User: The target is an ArsR family transcriptional regulator: MSIQAILDSQQRLVILRSLLDIGGAANESILNDCLDQLGTGRVTRDRVKTLLAWLEEQGLVRIERLAQVQVAHLTGRGQDVAEGRATVPGIKKPRAED

The starting nanobody, numbered sequentially along its chain, is: QVQLVESGGGPVEAGGSLRLSCAASGRTSSIFLMAWFRQAPGKEREFLSVLFWSDGSASIADSVKGRFTMSRDPAKITVYLQMNGLKPEDTAVYYCAAFLKENIGKNPDNPDNLDWGQGTQVTVSS

Predicted structure:
């Protein structure tokens, strides 16, 4: 285990929570703003794409690829993870709010 | 830069407990996360735990999960490592480290991107 792996797990959760809060879909620029605002720090565009690719592999988001931009769409399983109803290794558990 | 001072190490019998402390001073408002590592003789430095300063949440490495916990006192700008059920293999120098907000974007697993304490020795006898 490494600090980067733990930071990854936190950033993955922030992305899922941000998508949920926004209404289910957002592009990389919006998600990077969310990462910055929620205290994990602004990252490179390539870093956001890497986070999204990992989430897509897990079935937690679907990626719509438009020219030079990616739009992430939260899946039903992604919503379950964001709300704490499911767990996935590599994603930090959300705080209990319900 | 922050200055980190570890304390609370020392000799302890197997099965015993210790609480390590790491007090931060200097530019403490810049702290993003703090972490504990250890290094046994002849071994590579081992990550043990990390605490995110914004909300105090902590993660513990699997190798010590259930025995070690990390916590903080935000008023004292201090983090703790509570070590229970100590074994001879826990003998090591224990290091505190901080990752500052200005280094966000750099790899925190590169030790050059962290501020380090000088370490405190823990020796567990059988």
């Amino acid at each position: 285990m490494s600090i980067q792996a733990i930071l990854d797990s936190q950033q993955r959760l922030v992305i899922l929570r941000s998508l949920l809060d926004i209404g289910g879909a957002a592009n990389e620029s919006i998600l990077n703003d969310c990462l910055d605002q929620l205290g994990t720090g602004r990252v490179t565009r390539d870093r956001v794409k890497t986070l999204l690719a990992w989430l897509e592999e897990q079935g937690l988001v679907r990626i719509e690829r438009l020219a030079q931009v990616q739009v992430a769409h939260l899946t039903g399983r992604g919503q379950d993870v964001a709300e704490g109803r499911a767990t996935v290794p590599g994603i930090k558990k959300p705080r209990a709010e319900d | 830069q922050v200055q980190l001072v570890e304390s609370g190490g020392g000799p302890v019998e197997a099965g015993g407990s210790l609480r390590l402390s790491c007090a931060a001073s200097g530019r403490t408002s810049s702290i993003f996360l703090m972490a504990w590592f250890r290094q046994a003789p002849g071994k590579e430095r081992e990550f043990l735990s990390v605490l995110f300063w914004s909300d105090g949440s902590a993660s513990i490495a699997d190798s010590v999960k259930g025995r070690f916990t990390m916590s903080r006192d935000p008023a004292k700008i201090t983090v703790y490592l509570q070590m229970n059920g100590l074994k001879p293999e826990d003998t090591a120098v224990y290091y505190c480290a901080a990752f500052l907000k200005e280094n966000i974007g750099k790899n925190p697993d590169n030790p050059d991107n962290l501020d380090w304490g000088q370490g405190t020795q823990v020796t567990v006898s059988s």

Reply: All structures and binding changes here are computed predictions, not measurements.

User: Is binding helped or hurt by methionine in place of the binder's Phe52 and arginine in place of its Asp109? Phe52, in CDR2, touches target Ile6, Leu7 and Gln10. Asp109, in CDR3, hydrogen-bonds to target Ser2 and the backbone of Ile3 and Gln4.

Reply: Predicted binding drops sharply, so the starting design stays. The variant has no reliable pose. Aspartate suits the exposed backbone amides at the start of a helix, so its loss may matter, but the two effects can't be separated.

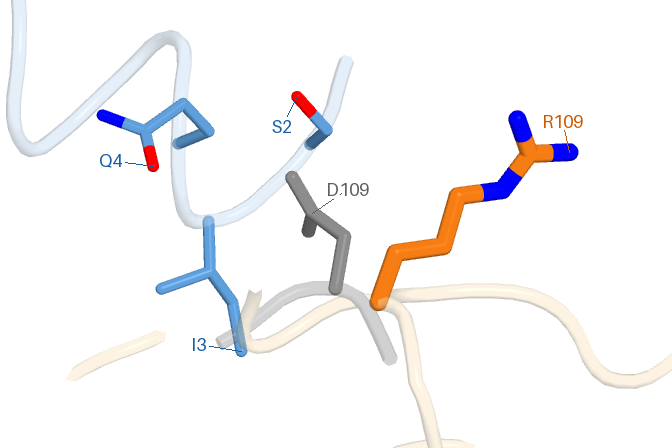
Arginine (orange) in place of Asp109 (gray), overlaid on the earlier design's pose, with target Ser2, Ile3 and Gln4 (blue). Throughout, dashed lines are the polar contacts of just the one model drawn; the text counts only contacts that most of the models share.

User: What is expected from leucine in place of Phe52 and serine in place of Pro108? The CDR3 proline rests against target Ile3 and Gln4, on the helix the phenylalanine also touches.

Reply: Binding is likely impaired relative to the start. The model can't place this variant with confidence, leaving no contacts to explain the loss.

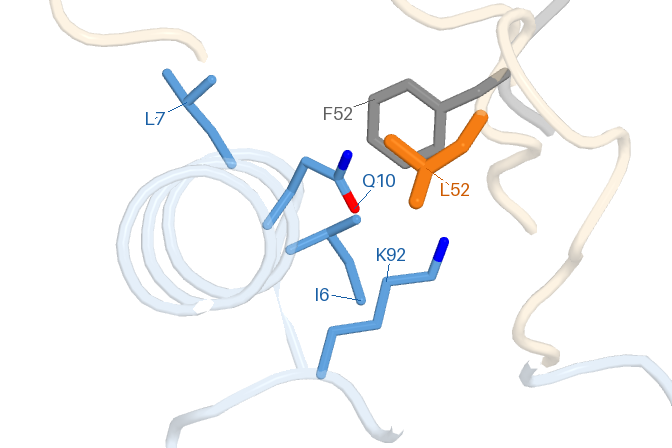
Leucine in place of Phe52, with target Ile6, Leu7, Gln10 and Lys92.

User: Does asparagine in place of Asp109 alone, at the start of that target helix, give a firmer hold?

Reply: No, the predicted hold is weaker, again without a dependable pose. Asparagine is similar in shape but uncharged, which suggests that the negative charge matters at the helix's partially positive end.

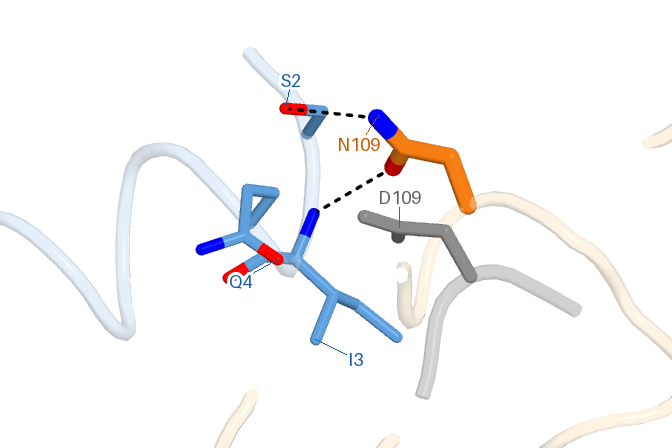
Asparagine in place of Asp109, with target Ser2, Ile3 and Gln4.

User: With histidine in place of Phe52, which meets target Ile6, Leu7 and Gln10, is binding tightened or loosened?

Reply: Seemingly neither in the model, so the starting design remains. Histidine loses target Ile6 and Leu7 but hydrogen-bonds to Gln10, while binder Ser54 gains a bond to the backbone of target Gly39. The polar gains may offset the lost hydrophobic contact.

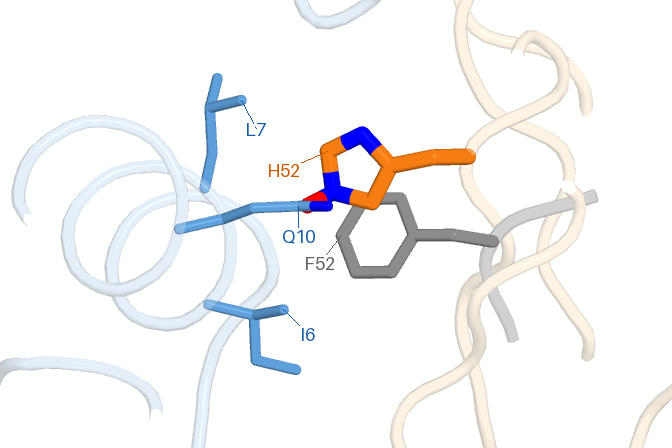
Histidine in place of Phe52, with target Ile6, Leu7 and Gln10.

User: How does a variant fare with tyrosine in place of Phe32 and asparagine in place of Gly105? Phe32, in CDR1, lies against target Gly39 and Thr40. The CDR3 glycine has no lasting contact.

Reply: It is predicted to fare better and becomes the best design so far. Tyrosine keeps those contacts, reaches target Leu7 and hydrogen-bonds to Gln10. Asparagine touches target Val43 and bonds to the backbone of Arg42 and Thr44. Binder Asp55 also gains a salt bridge with target Lys92. Both new side chains supply hydrogen bonds, so either could be responsible.

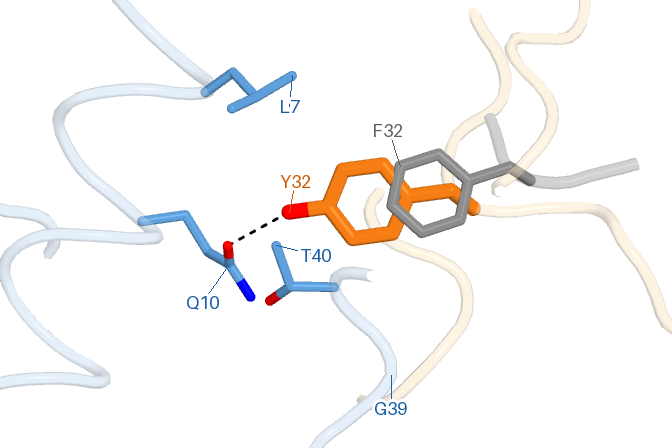
Tyrosine in place of Phe32, with target Leu7, Gln10, Gly39 and Thr40.

User: What is your verdict on valine in place of that Tyr32, with threonine in place of Asp55? The CDR2 aspartate contacts target Arg95 as well as Lys92.

Reply: A help to predicted binding, and both are carried forward. Valine touches only target Thr40, and threonine just grazes Gln10. Binder Ser54 gains a hydrogen bond to the backbone of target Leu38, while binder Asn105 loses its bond to target Arg42. With so much given up, the contacts don't readily explain the gain.

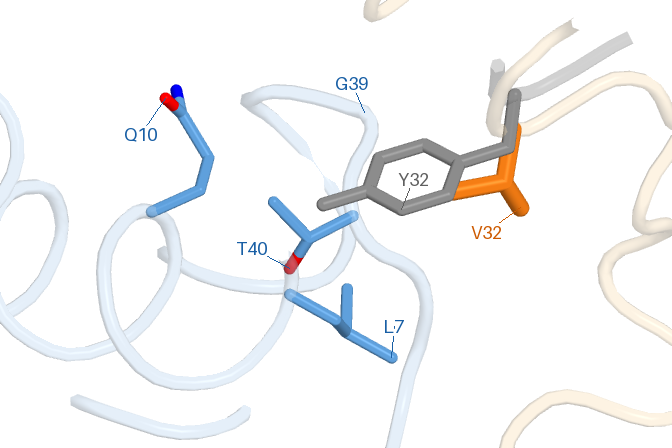
Valine in place of Tyr32, with target Leu7, Gln10, Gly39 and Thr40.

User: Is glycine in place of Leu33, a CDR1 residue touching target Ile3, a good or bad idea?

Reply: A bad idea, as modelled binding drops. Glycine makes no stable contact, although binder Phe99 now meets target Leu7. Removing the side chain probably leaves a hydrophobic gap and may loosen the loop.

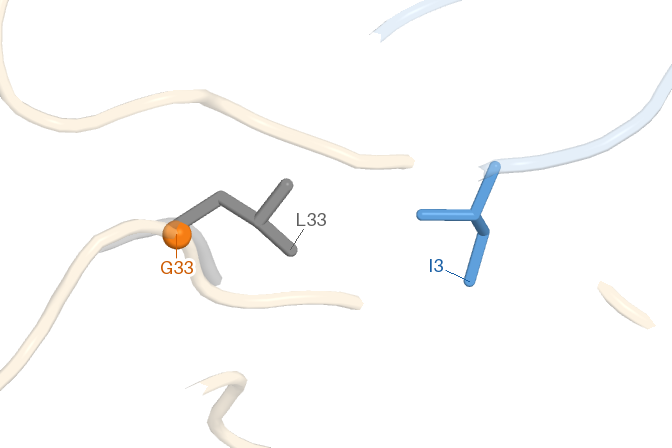
Glycine in place of Leu33, with target Ile3.

User: What is the expected outcome of glycine in place of Phe52, whose ring now touches target Ile6, Leu7, Gln10 and Lys92?

Reply: Binding is likely impaired relative to the best design so far. Only a faint contact with target Gln10 remains. Since histidine was tolerated earlier, this position seems to need a side chain that reaches the helix, though not necessarily phenylalanine.

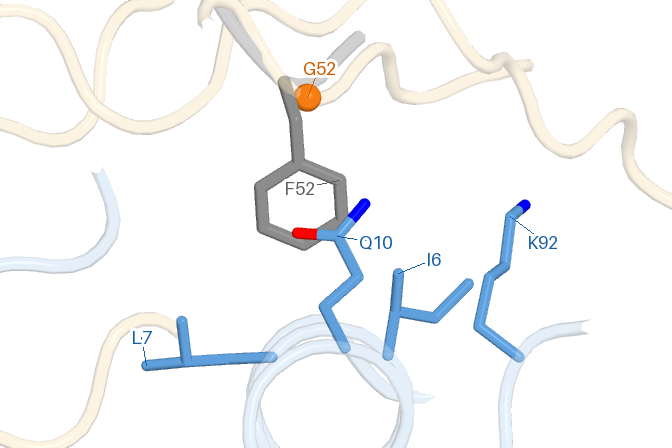
Glycine in place of Phe52, with target Ile6, Leu7, Gln10 and Lys92.

User: Is the target held more firmly with tyrosine in place of that same Phe52 and phenylalanine in place of Asn105? The asparagine touches target Val43 and Thr44, bonding to the latter's backbone.

Reply: No, far less firmly by prediction. Tyrosine touches target Gln10 and Thr40, losing Ile6, Leu7 and Lys92. Phenylalanine stays against Val43 and Thr44, but its ring cannot supply the hydrogen bond. Either substitution could account for the drop.

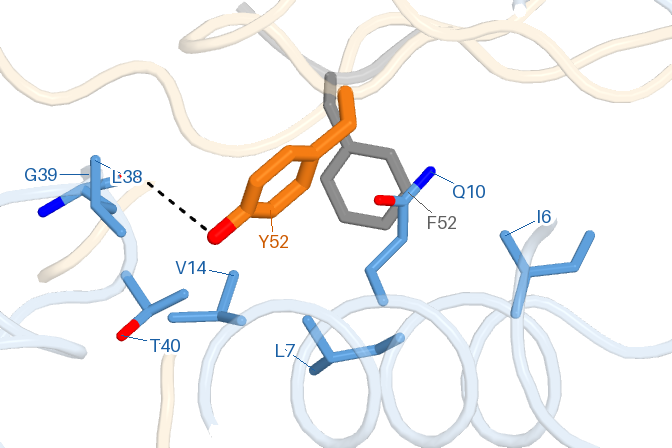
Tyrosine in place of Phe52, with target residues including Ile6, Leu7, Gln10 and Thr40.

User: Does aspartate in place of Ser59, a CDR2 residue hydrogen-bonded to target Lys92, tighten or loosen binding?

Reply: It tightens it, by the look of the prediction, and is kept. Aspartate forms a salt bridge with target Lys92 and touches Ile6. Pairing the lysine with an opposite charge is the likely benefit.

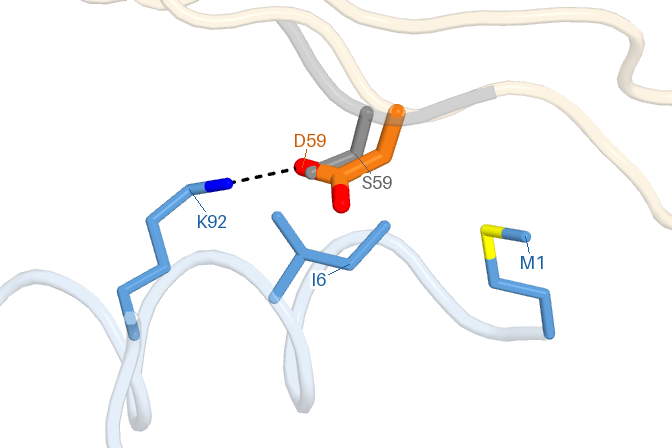
Aspartate in place of Ser59, with target Met1, Ile6 and Lys92.

User: How does alanine in place of Pro108, beside target Ile3 and Gln4, compare with the best design so far?

Reply: It fares about equally in the model, so proline stays. Alanine keeps both contacts, and its backbone hydrogen-bonds to target Gln4. Binder Asp109 shifts its packing from target Ser2 and Ile3 to Gln4. The new bond may balance the loss of proline's rigidity.

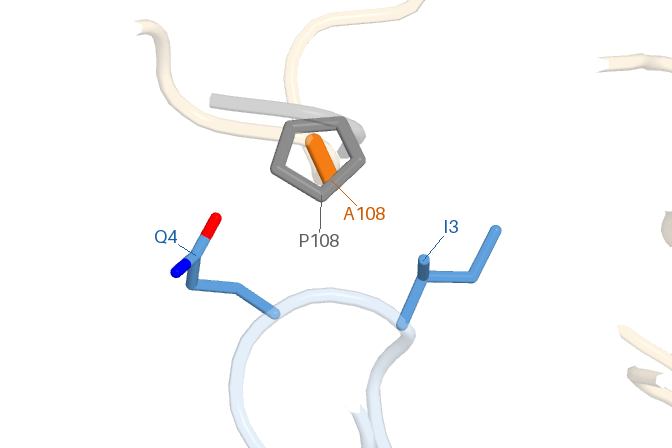
Alanine in place of Pro108, with target Ile3 and Gln4.

User: Help, hindrance or neither: tyrosine in place of both Val50 and Ile104, plus serine in place of Asn107? Val50, in CDR2, touches target Ile6. In CDR3, Ile104 sits among target Leu7, Thr40, Gly41 and Val43, and the asparagine skims target Gln4.

Reply: A large predicted hindrance. Both tyrosines keep the old contacts, with Tyr50 adding target Met1 and Tyr104 a bond to the backbone of target Thr40. Serine remains marginal. However, binder Phe37, Phe52 and Asp59 lose packing against target Ile3, Lys92 and Ile6, respectively. The larger rings may push neighbouring parts of the interface apart.

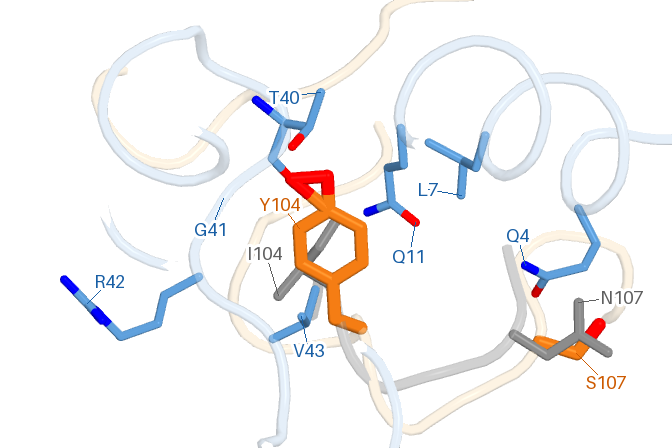
Tyrosine in place of Ile104 and serine in place of Asn107, with target residues including Gln4, Leu7, Thr40 and Val43.

User: Is it a good or bad idea to combine methionine in place of Phe52, leucine in place of Phe99 and alanine in place of Pro108? Phe99, in CDR3, only brushes target Leu7, while the other two lie along the same target helix.

Reply: A good idea: computed affinity rises, and all three are carried forward. Methionine touches only target Gln10, leucine hardly reaches Leu7, and alanine again bonds to Gln4 through its backbone. Alanine alone was neutral, so the others or the combination presumably matter, but the contacts don't show how.

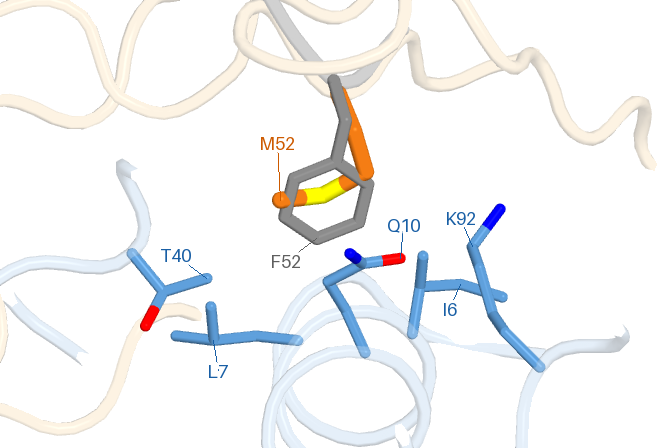
Methionine in place of Phe52, with target Ile6, Leu7, Gln10, Thr40 and Lys92.

User: What should I expect from glycine in place of Ser57, aspartate in place of Asn105 and valine in place of Ala108? The CDR2 serine hydrogen-bonds to target Lys92, the asparagine to Thr44 and the alanine to Gln4.

Reply: Binding is expected to be greatly impaired. Glycine loses target Lys92, aspartate keeps asparagine's contacts, and valine adds target Leu7. The lost bond, a charge beside the target's loop backbone or crowding by valine could each contribute.

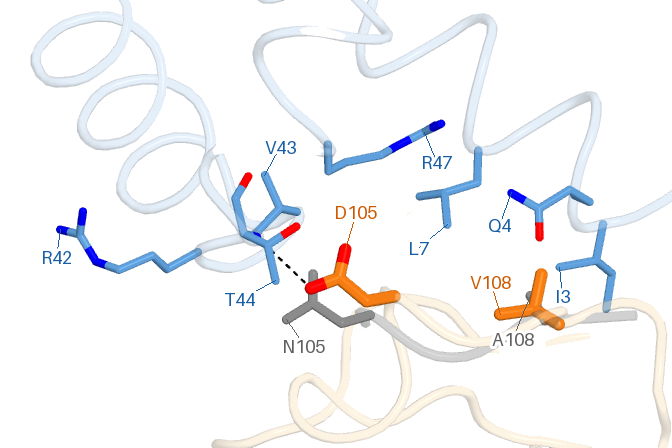
Aspartate in place of Asn105 and valine in place of Ala108, with target residues including Ile3, Gln4, Leu7, Val43 and Thr44.

User: Is the hold firmer with isoleucine in place of Leu33, next to target Ile3, and arginine in place of Asn105, next to target Val43 and Thr44?

Reply: No, it is predicted to be much weaker. Isoleucine keeps target Ile3 and adds Leu7. Arginine retains Val43 and bonds to the backbone of Arg42, but loses Thr44. It may be too long for asparagine's niche, though its effect isn't isolated.

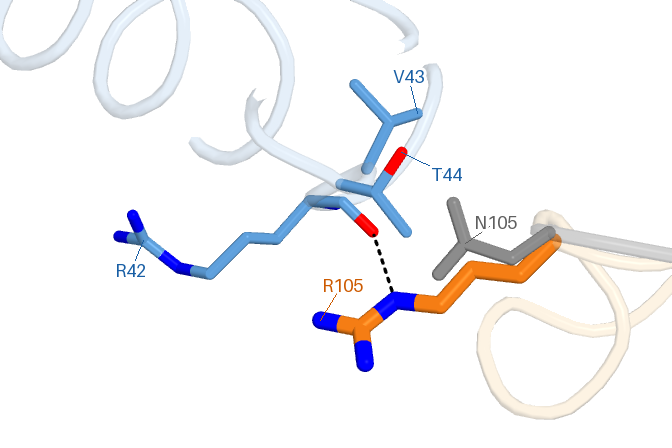
Arginine in place of Asn105, with target Arg42, Val43 and Thr44.

User: With serine back in place of Asp59, which touches target Ile6 and pairs with Lys92, is binding tightened or loosened?

Reply: Loosened, according to the model. Serine still touches target Ile6 and hydrogen-bonds to Lys92, which points to the salt bridge as aspartate's advantage.

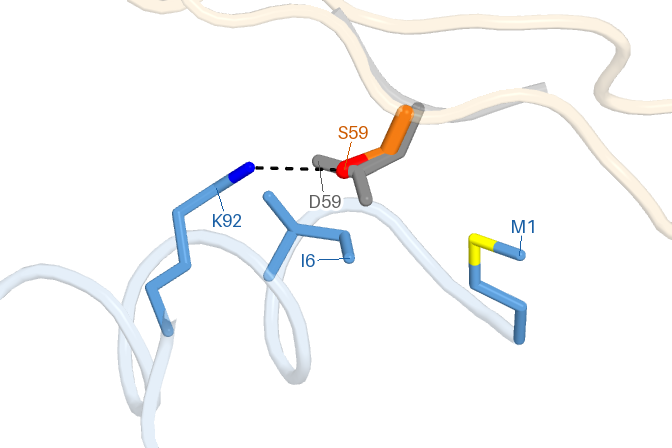
Serine in place of Asp59, with target Met1, Ile6 and Lys92.

User: How does a variant fare with serine in place of Leu33, aspartate in place of Thr55 and lysine in place of Asp59? The current residues respectively touch target Ile3, graze Gln10 and pair with Lys92.

Reply: It fares far worse in the prediction. Serine scarcely reaches target Ile3, and lysine touches Met1 and Ile6 without the salt bridge. Binder Asp55 pairs with target Lys92 instead, and binder Ser54 bonds to target Gln10. Lost hydrophobic contact and a positive charge near Lys92 plausibly outweigh those gains.

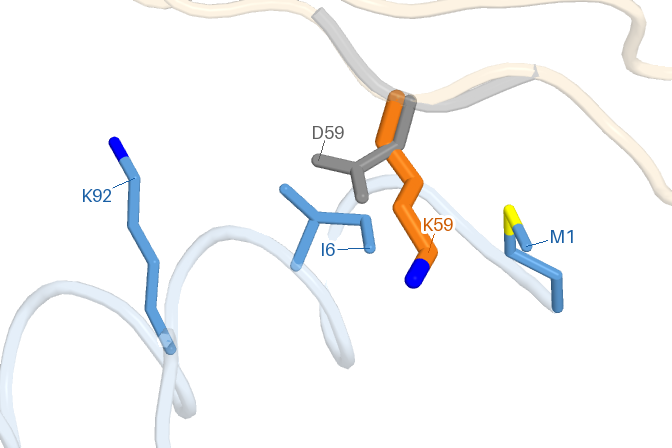
Lysine in place of Asp59, with target Met1, Ile6 and Lys92.

User: What is your verdict on phenylalanine in place of Val32, proline in place of Lys101 and valine in place of Ile104? Val32 touches target Thr40, the CDR3 lysine skims target Asp36 and Gly41, and the isoleucine meets target Leu7, Thr40 and Val43.

Reply: A large hindrance to predicted binding. Phenylalanine reaches target Leu7, Thr40 and Gly41, but proline has no persistent contact and valine only brushes Leu7 and Arg42. Binder Phe47 gains target Ile6, while binder Met52 and Ser54 lose target Gln10 and Leu38. The shorter valine may fail to bridge the target's helix and loop, and proline may reshape CDR3.

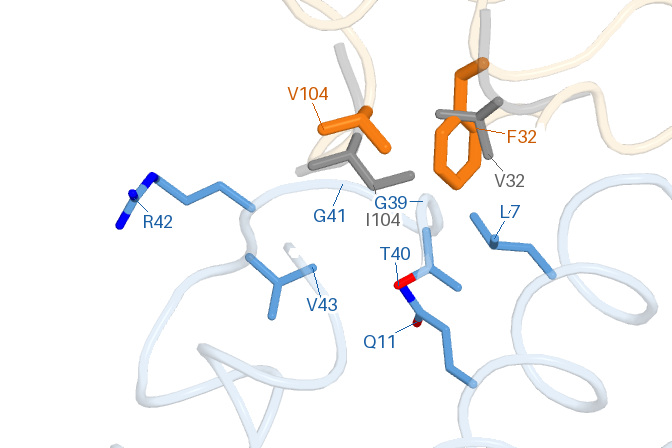
Phenylalanine in place of Val32 and valine in place of Ile104, with target residues including Leu7, Thr40, Gly41 and Val43.

User: Which design is best overall?

Reply: The one carrying Val32, Met52, Thr55, Asp59, Leu99, Asn105 and Ala108, which is predicted to bind far better than the start, with a confidently modelled interface.

Its sequence is: QVQLVESGGGPVEAGGSLRLSCAASGRTSSIVLMAWFRQAPGKEREFLSVLMWSTGSADIADSVKGRFTMSRDPAKITVYLQMNGLKPEDTAVYYCAALLKENINKNADNPDNLDWGQGTQVTVSS

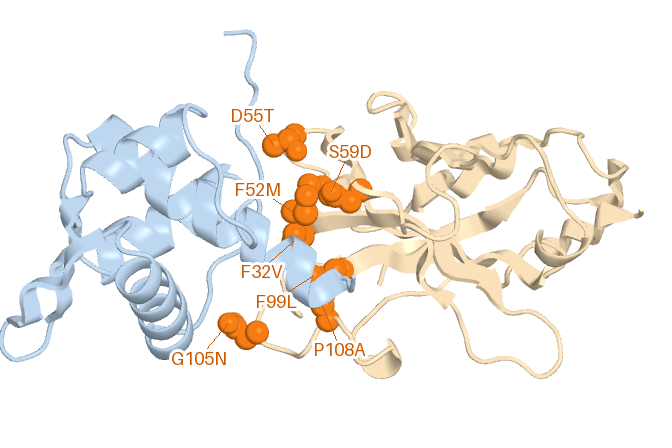
The final complex, with the target pale blue, the binder pale orange and side chains that differ from the start as orange spheres.

User: What does this target want from a binder?

Reply: The predictions favor aspartate at two binder positions: 109, at the start of the target's first helix, and 59, opposite target Lys92. Single substitutions support both.

They also favor hydrophobic cover for that helix, with binder Leu33 and framework Phe37 and Phe47 around target Ile3, and binder Val50 against target Ile6. Position 52 appears to need a side chain that reaches target Gln10, such as phenylalanine, histidine or methionine, and 108 accepts proline or alanine.

Along the target's loop, they favor binder Ile104 spanning target Leu7, Thr40 and Val43, with neutral polar side chains, binder Asn105 and Ser54, bonding to the target's backbone. That evidence comes from combined substitutions and is less certain.

The predictions argue against glycine at 33 or 52 and against removing the negative charge at 59 or 109. More tentatively, they disfavor bulky rings at 50 and 104, a shorter side chain at 104, and aromatic or charged residues at 105.